# A nanobody against a TetR-like domain from Paenibacillus

A surface that mixes nonpolar and charged side chains poses two chemical problems at once. A binder has to cover the nonpolar groups closely enough to exclude water, while leaving the charges either solvated or paired. The helical site on this TetR-like C-terminal domain-containing protein from Paenibacillus was such a surface, with leucine, methionine and aromatic residues lying near acidic ones.

Target sequence, possibly one domain of the protein: MAFYRNFDSLEQVLEEYFEPIYADIFNKTTLQTNHEQKITDLTKFFHEHSGDFQMAIESEYIQVLYKIFKSHIARLYDKIVPFPDWTGAKRSYWIDFMSAGVFEVWVMWIKNGQKESLEEISALLRLFHK

Starting nanobody: QVQLQESGGGLVQAGGSLRLSCAASGSLFGVYVVGWYRQAPGKQREFVAISFSRLIGYAGSVKGRFTISRDNAKNTVYLQMNSLEPEDTAVYYCNVEKKRVNYWGQGTQVTVSA

Predicted structure:
């Protein structure tokens, strides 16, 4: 018989664990003025925590890590939306697209054993922001 | 599929220690979530300890006295129980979660006498 555990309890444990970790890197990233360095710093973060992300992937809890990640990265994208006249739905779709897209690239990199170097992944992500 | 069997329960005086073991019939490779729960007569099953990778959590009533651990080579999960109190008397259940599916043992009785 398949049962869901008490999702609120286990998800809450994950949120309490990861929230300060995400807050630390995103506080530092917010202060960085060089957007290309932000990508490199976040790529380093995913590399340094790859064991945690691999665990979440294999246990099928990766969406919890995305939920927390999105709450932080969306604020960065909100400041750099490339179309300042965009309001409402257009703005929201772009932020969600970018947030989900970058997270998935880093997750794919971790899934494949980080075959590409940190600089190769960072360069690819910088290309996607042009 | 995972089958779990607890052992190591018994009668112990207050202040004593017990080490519970939970043997898994299947491999614990790729099992990131393991835990212990307990149920006293007439009460609901309650959380005792959980290990999710390097995340470890305890119920407030056992924090500092109980330690969860695992040995993947032996496919075994442990609960070290120190400074036992009569209020710890319960049937203790091992739990693992594999790919969002929960598996439970049959339980082992722990009785702490005054």
């Amino acid at each position: 018989m398949a049962f869901y555990r008490n999702f609120d309890s286990l998800e809450q444990v994950l949120e309490e664990y990861f929230e300060p970790i995400y807050a630390d890197i995103f506080n530092k990233t917010t202060l960085q003025t060089n957007h290309e360095q932000k990508i490199t710093d976040l790529t380093k973060f995913f590399h340094e925590h790859s064991g945690d992300f691999q665990m979440a992937i294999e246990s099928e809890y990766i969406q919890v890590l995305y939920k927390i990640f999105k709450s932080h990265i969306a604020r960065l994208y909100d400041k750099i939306v490339p179309f300042p006249d965009w309001t409402g739905a257009k703005r929201s779709y772009w932020i969600d697209f970018m947030s989900a897209g970058v997270f998935e690239v880093w997750v794919m990199w971790i899934k494949n054993g980080q075959k590409e170097s940190l600089e190769e992944i960072s360069a690819l992500l910088r290309l996607f922001h042009k | 599929q995972v089958q779990l069997q607890e052992s190591g329960g018994g009668l112990v005086q207050a202040g004593g220690s017990l080490r519970l073991s939970c043997a898994a019939s299947g491999s614990l490779f790729g099992v990131y979530v393991v835990g212990w729960y307990r149920q006293a007569p007439g009460k609901q099953r309650e959380f005792v300890a959980i290990s999710f990778s390097r995340l470890i959590g305890y119920a407030g009533s056992v924090k500092g006295r109980f330690t969860i651990s695992r040995d993947n080579a032996k496919n075994t999960v442990y609960l070290q129980m120190n400074s036992l109190e009569p209020e710890d008397t319960a049937v203790y259940y091992c739990n693992v979660e594999k790919k969002r599916v929960n598996y439970w043992g049959q339980g082992t009785q722990v009785t702490v006498s005054a």

Residues are numbered sequentially along each chain, without an antibody numbering scheme. The structures and binding effects below may be plausible, but all were computed and none was measured. Each variant was made from the working design, the best so far, and compared with it. The starting nanobody had no reliably modelled position on the target.

## The binding loops

The first variant, Y32F in the nanobody's CDR1, left predicted affinity essentially unchanged. The edit removed a hydroxyl and kept the aromatic ring. With neither version settling into a definite pose, no contacts could be compared, and the starting sequence remained the working design.

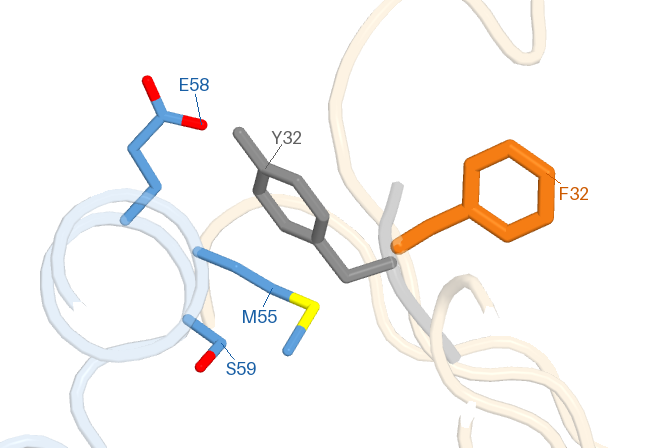
Y32F near target M55, E58 and S59, with the old side chain gray, the new one orange and target residues blue. The close-ups each come from a single predicted structure, whose polar contacts are dashed; the text follows the consensus of the predictions, so the two can differ.

With F52I in CDR2, the modelled interaction got weaker. Isoleucine is nonpolar like phenylalanine, but smaller and branched close to the backbone. The ring's size or shape may therefore have mattered, although the pose was too uncertain to show how.

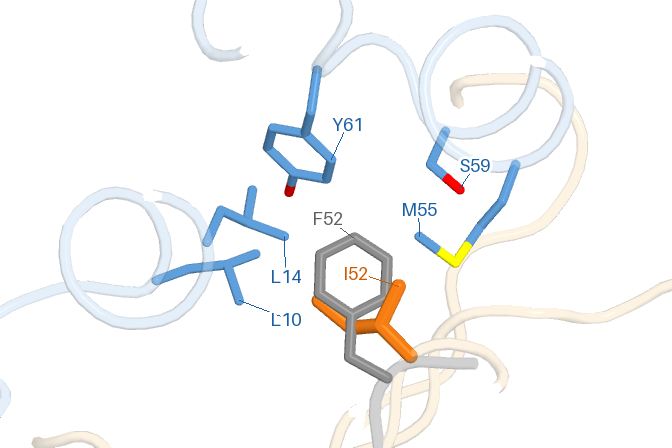
F52I with target L10, L14, M55, S59 and Y61.

Y32W+F52I also decreased predicted affinity. A larger ring in CDR1 did not make up for the isoleucine in CDR2, and the nanobody still lacked a dependable placement.

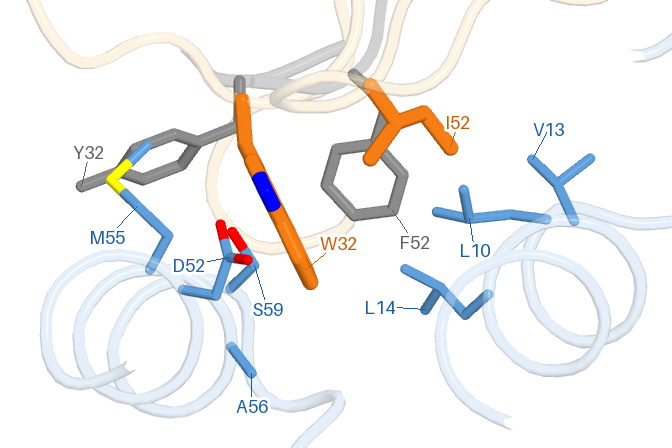
Y32W+F52I with target residues including L10, L14, D52, M55 and S59.

R54L+K99R weakened the modelled interaction. It replaced a positive charge in CDR2 with a hydrocarbon and exchanged one basic residue for another in CDR3. No trustworthy contacts were available to explain the result, and the edits were dropped.

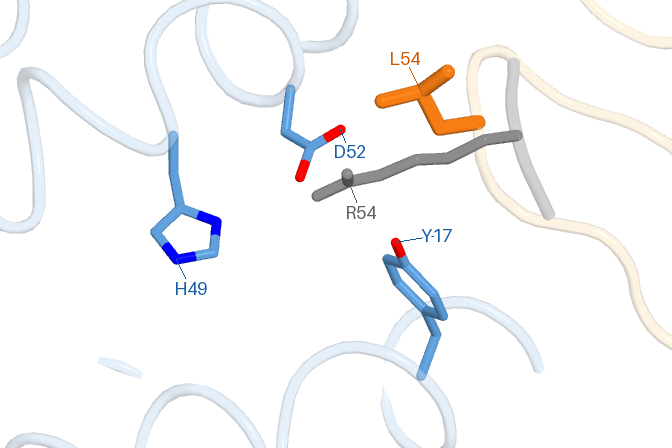
R54L with target Y17, H49 and D52.

## CDR2 and the target helices

For G30N+L55V, predicted affinity increased. A definite pose emerged, in which the nanobody's V55 lay against target L14 and Y17, while its N30 made no lasting contact. Valine's compact hydrocarbon suited those neighbours, but replacing a glycine could also have changed the shape of CDR1, so neither edit could take sole credit. Both entered the working design.

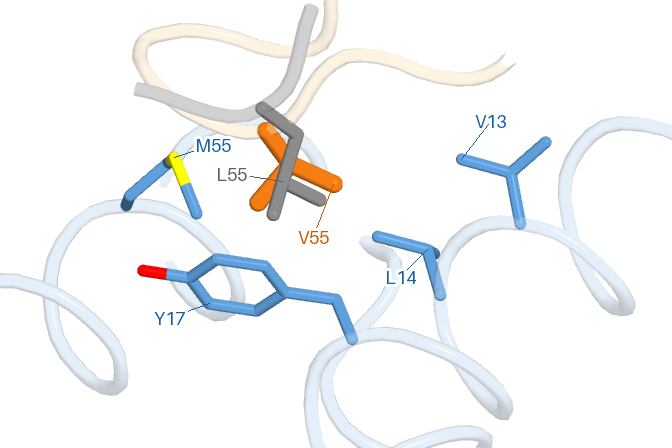
L55V with target V13, L14, Y17 and M55.

I50D+R54E made the modelled interaction much weaker. The nanobody's I50 had rested on target L10, whereas R54 had no consistent partner, and after the edits the pose was no longer reliable. A carboxylate is costly to bury against leucine, and two new negative charges may have been unwelcome near an acidic target.

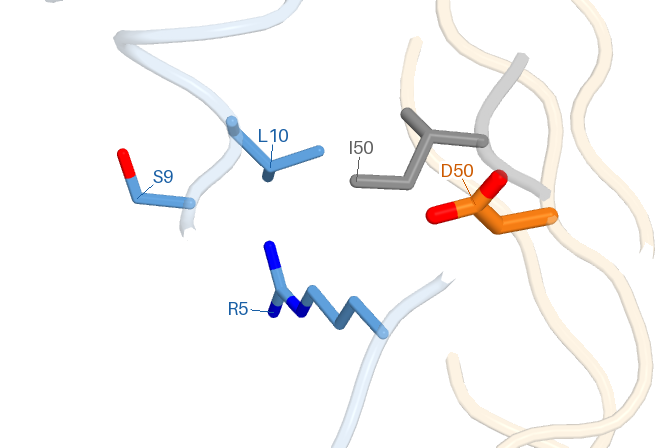
I50D with target R5, S9 and L10.

Predicted affinity increased greatly with S53G. The serine had pressed against target M55, which the glycine only grazed, and the pose shifted. Nanobody V31 gained contact with target E58, I50 reached target S9, and K63 formed a salt bridge with target E16, while nanobody Y32 lost its hold on target E58 and S59.

Because the edit was made alone, the gain belonged to it. Glycine has no side chain and allows backbone angles that other residues resist, so it probably let the loop seat differently. S53G was carried forward.

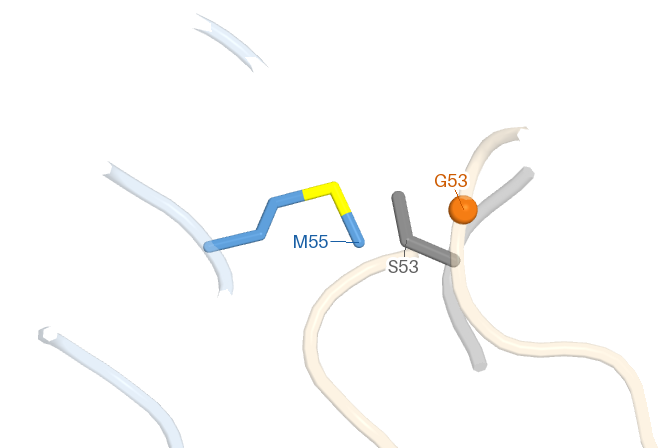
S53G beside target M55.

## Along the CDR2 loop

F52L+G57A decreased predicted affinity. The nanobody's F52 had spanned target L10, L14, M55 and S59, and leucine kept only the first three. Alanine added contact with target F7 and V13, where glycine had just brushed V13. The pose moved, making new contacts near the target's N-terminus but pulling nanobody F47 off target S9 and V13, and I50 off S9. Either edit could have caused this unfavorable exchange.

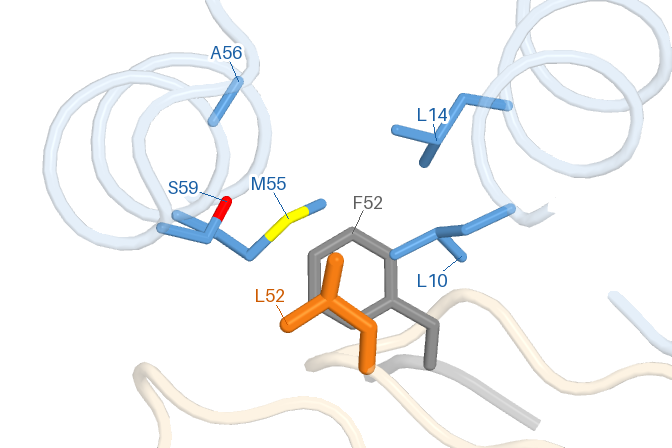
F52L with target L10, L14, M55, A56 and S59.

The modelled interaction got weaker with G53P as well. Proline made fuller contact with target M55, and nanobody Y32 and R54 found new partners, but the V31 contact with target E58 and the K63 salt bridge to target E16 disappeared. Both had arrived with the glycine. As with serine, touching the methionine more closely seemed to be worth less than leaving the loop room and freedom.

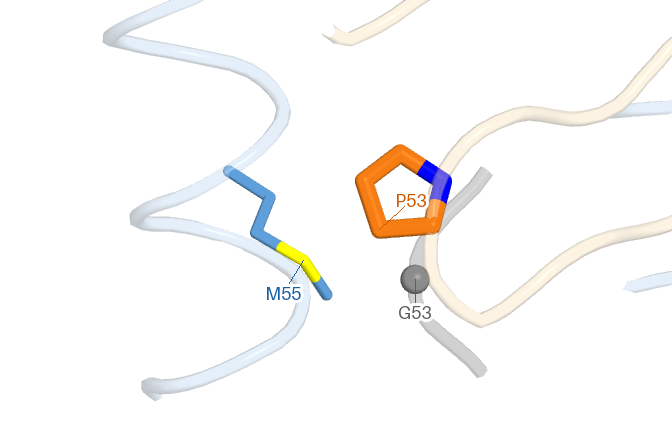
G53P beside target M55.

G53M+G57R brought a decrease in predicted affinity. The new methionine reached target F18, D52 and M55, and the arginine lay on target V13. In the shifted pose, nanobody R100 gained a salt bridge with target E11, but F47 and I50 again lost contacts along the helix bearing target S9 and V13. The long side chains may have displaced the nanobody in reaching their partners.

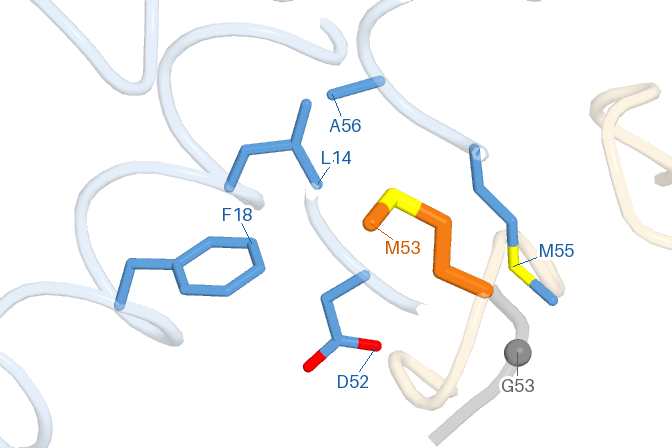
G53M with target L14, F18, D52, M55 and A56.

Under G53N+V55L, the modelled interaction became far weaker. Asparagine sat against target M55, while the leucine kept valine's contact with target Y17 but lost L14. Nanobody Y32 returned to target E58, and contacts made by V31, F47 and I50 were lost. Filling position 53 and changing the branching at 55 could each have disturbed the fit.

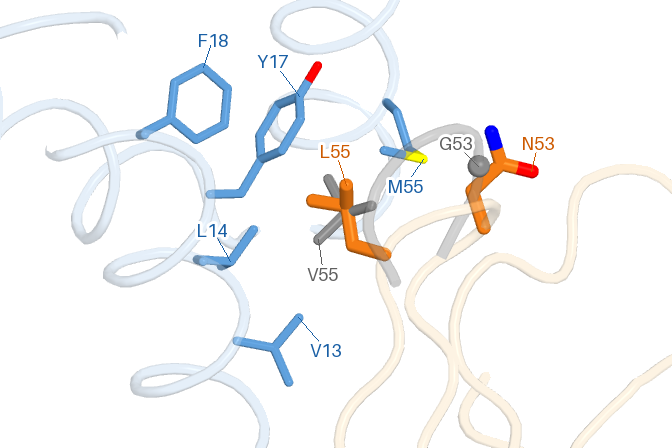
G53N+V55L with target V13, L14, Y17, F18 and M55.

## The central patch and its polar rim

Predicted affinity decreased sharply with G57D+R100Y. In the working design, CDR3 residue R100 had lain against target Y61 and hydrogen-bonded to the backbone of target E60. The variant had no credible pose. It had given up a basic residue beside an acidic stretch and placed a charge where glycine had skimmed target V13, and either change could have been costly.

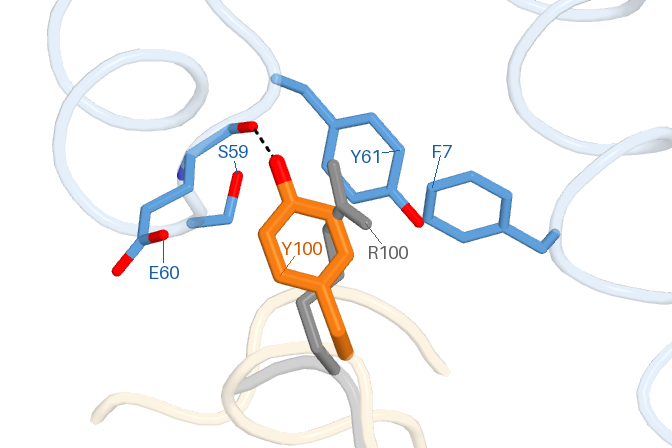
R100Y with target F7, S59, E60 and Y61.

F52Y made no appreciable difference to predicted affinity. Tyrosine retained all four of phenylalanine's partners, added target Y61 and hydrogen-bonded to target S59. Elsewhere, nanobody Y32 gained contacts while V31 and K63 lost theirs with target E58 and E16. The site evidently tolerated either ring, but the added hydrogen bond brought no net benefit, and the working design kept phenylalanine.

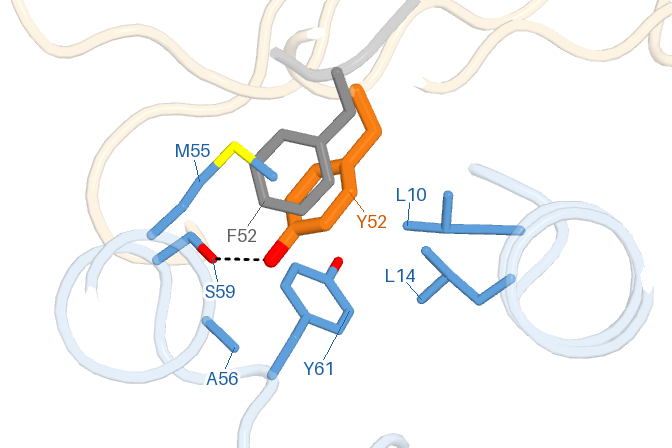
F52Y with target L10, L14, M55, A56, S59 and Y61.

V31K+G57L left the modelled interaction much weaker. The nanobody's V31 had rested on target M55 and E58, with a backbone hydrogen bond to target S59. Lysine might have paired with the glutamate, yet no reliable pose remained. Loss of the compact valine or crowding of target V13 by the leucine could have accounted for this.

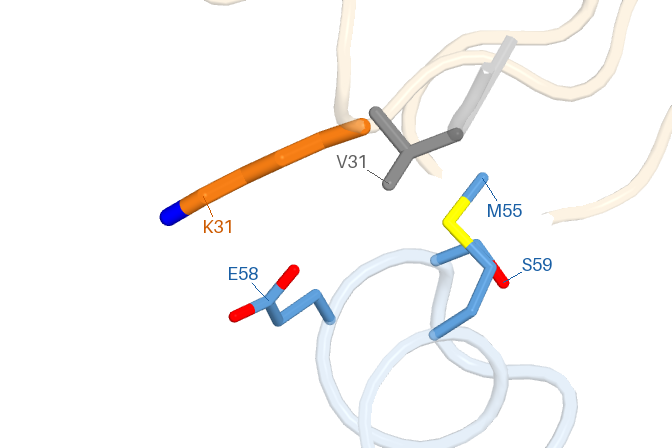
V31K with target M55, E58 and S59.

## The patch around target L14 and Y17

The single edit V55T caused a large decrease in predicted affinity. Valine had nestled against target L14 and Y17, whereas with threonine the nanobody could not be placed with confidence. The two residues have nearly the same shape, differing by a hydroxyl in place of a methyl. The likely cost was therefore polarity, since a hydroxyl here would have to shed water to face a largely nonpolar surface.

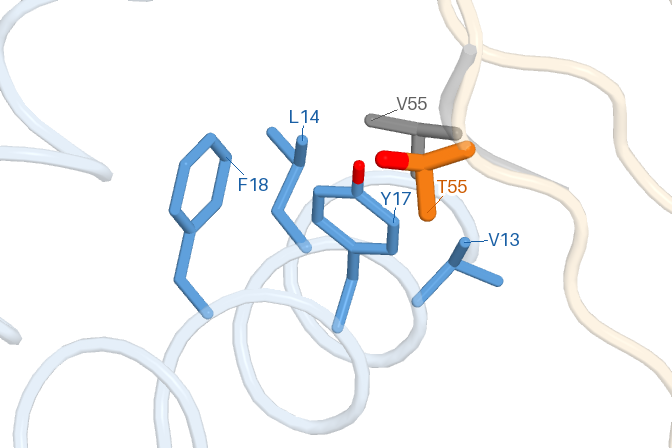
V55T laid onto the earlier design's pose, with target V13, L14, Y17 and F18.

With Y32D+V55I, the modelled interaction got stronger. Isoleucine kept the contacts with target L14 and Y17 and extended to F18. Nanobody R54 gained a hydrogen bond to target Y17, though the K63 salt bridge was lost. Position 32 had no persistent contact before or after. An extra carbon on valine's branched frame offered a plausible explanation, but the aspartate's share was unknown. Both edits joined the working design.

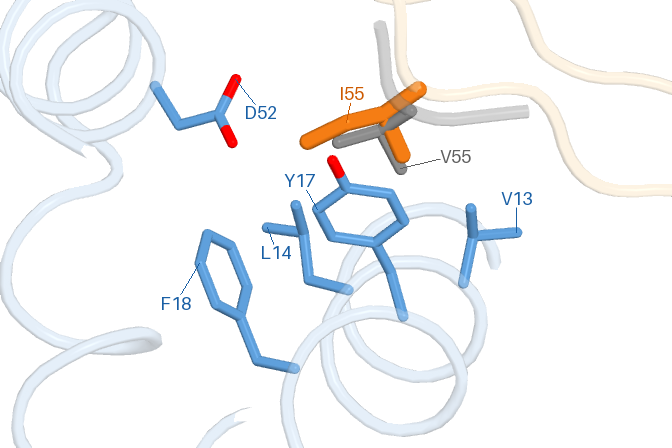
V55I with target V13, L14, Y17, F18 and D52.

I55V+V101P decreased predicted affinity. Returning to valine gave up the contact with target F18. Nanobody position 101 had no stable partner as either residue, but neighbouring R100 lost its packing against target Y61, perhaps because proline constrained CDR3. The result was consistent with a preference for isoleucine at 55, without isolating it.

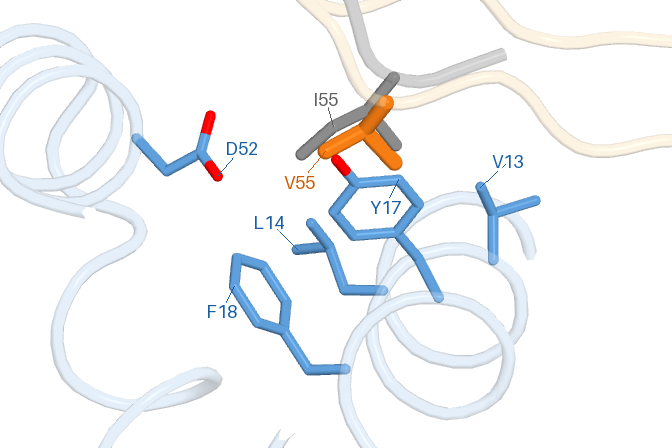
I55V with target V13, L14, Y17, F18 and D52.

## Acidic residues at the edges

G57D+K99R weakened the modelled interaction. The nanobody's K99 had only skirted target E58, S59 and E60, whereas arginine formed a salt bridge with E60 and a hydrogen bond to the backbone of E58. The aspartate, however, lay on target V13 and close to the like charge of target E16. The pose shifted, separating nanobody F47 from target V13 and I55 from target L14. Repulsion and lost packing may have outweighed the new salt bridge, although K99R was never tested alone.

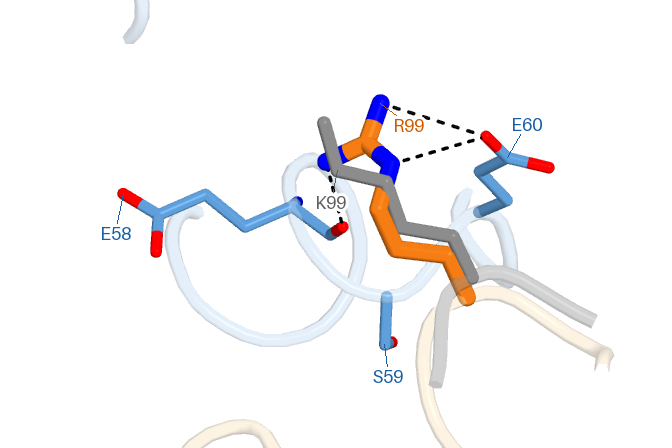
K99R with target E58, S59 and E60.

## The assembled interface

The best design overall carried G30N, Y32D, S53G and L55I relative to the start. Its predicted affinity had increased greatly, and its interface was modelled with moderate confidence.

Final nanobody: QVQLQESGGGLVQAGGSLRLSCAASGSLFNVDVVGWYRQAPGKQREFVAISFGRIIGYAGSVKGRFTISRDNAKNTVYLQMNSLEPEDTAVYYCNVEKKRVNYWGQGTQVTVSA

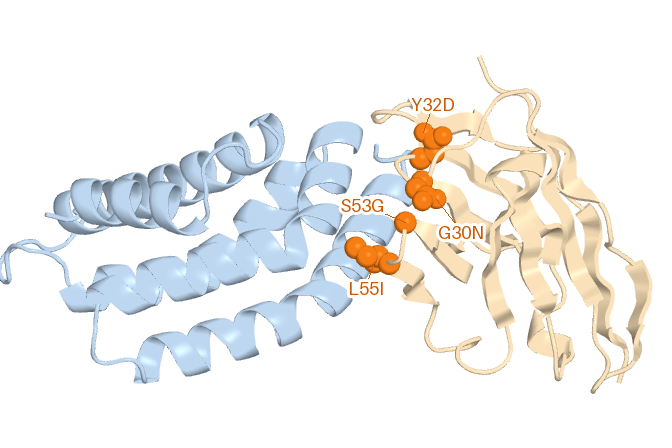
The whole final complex, with the target pale blue, the nanobody pale orange and side chains that differ from the start as orange spheres.

## What the site asks of a binder

The predictions favored a nonpolar centre supplied by CDR2. This meant an aromatic ring at nanobody position 52, phenylalanine or tyrosine, over target L10, L14, M55 and S59. It also meant a branched hydrocarbon at 55, with isoleucine covering target L14, Y17 and F18, and I50 against target S9 and L10. Glycine was preferred at 53. Every variant that replaced G57 also fared worse, though each carried a second edit.

Around this centre in the final model, nanobody V31 met target M55 and E58, V33 met L10, and framework residues Y37 and F47 covered target N6, S9 and V13. Charged side chains served the rim. Nanobody R54 paired with target D52 and hydrogen-bonded to Y17, R100 engaged target F7, Y61 and the E60 backbone, and E97 hydrogen-bonded to target Y61. None of these surrounding positions was tested alone.

The predictions argued most directly against a polar group at nanobody position 55, and against serine or proline at 53. Paired edits also warned against acidic residues at 50, 54 and 57. Above all, they favored preserving the close nonpolar fit along the target helix from S9 to F18, since new hydrogen bonds and salt bridges did not rescue the variants that were modelled as weakest there.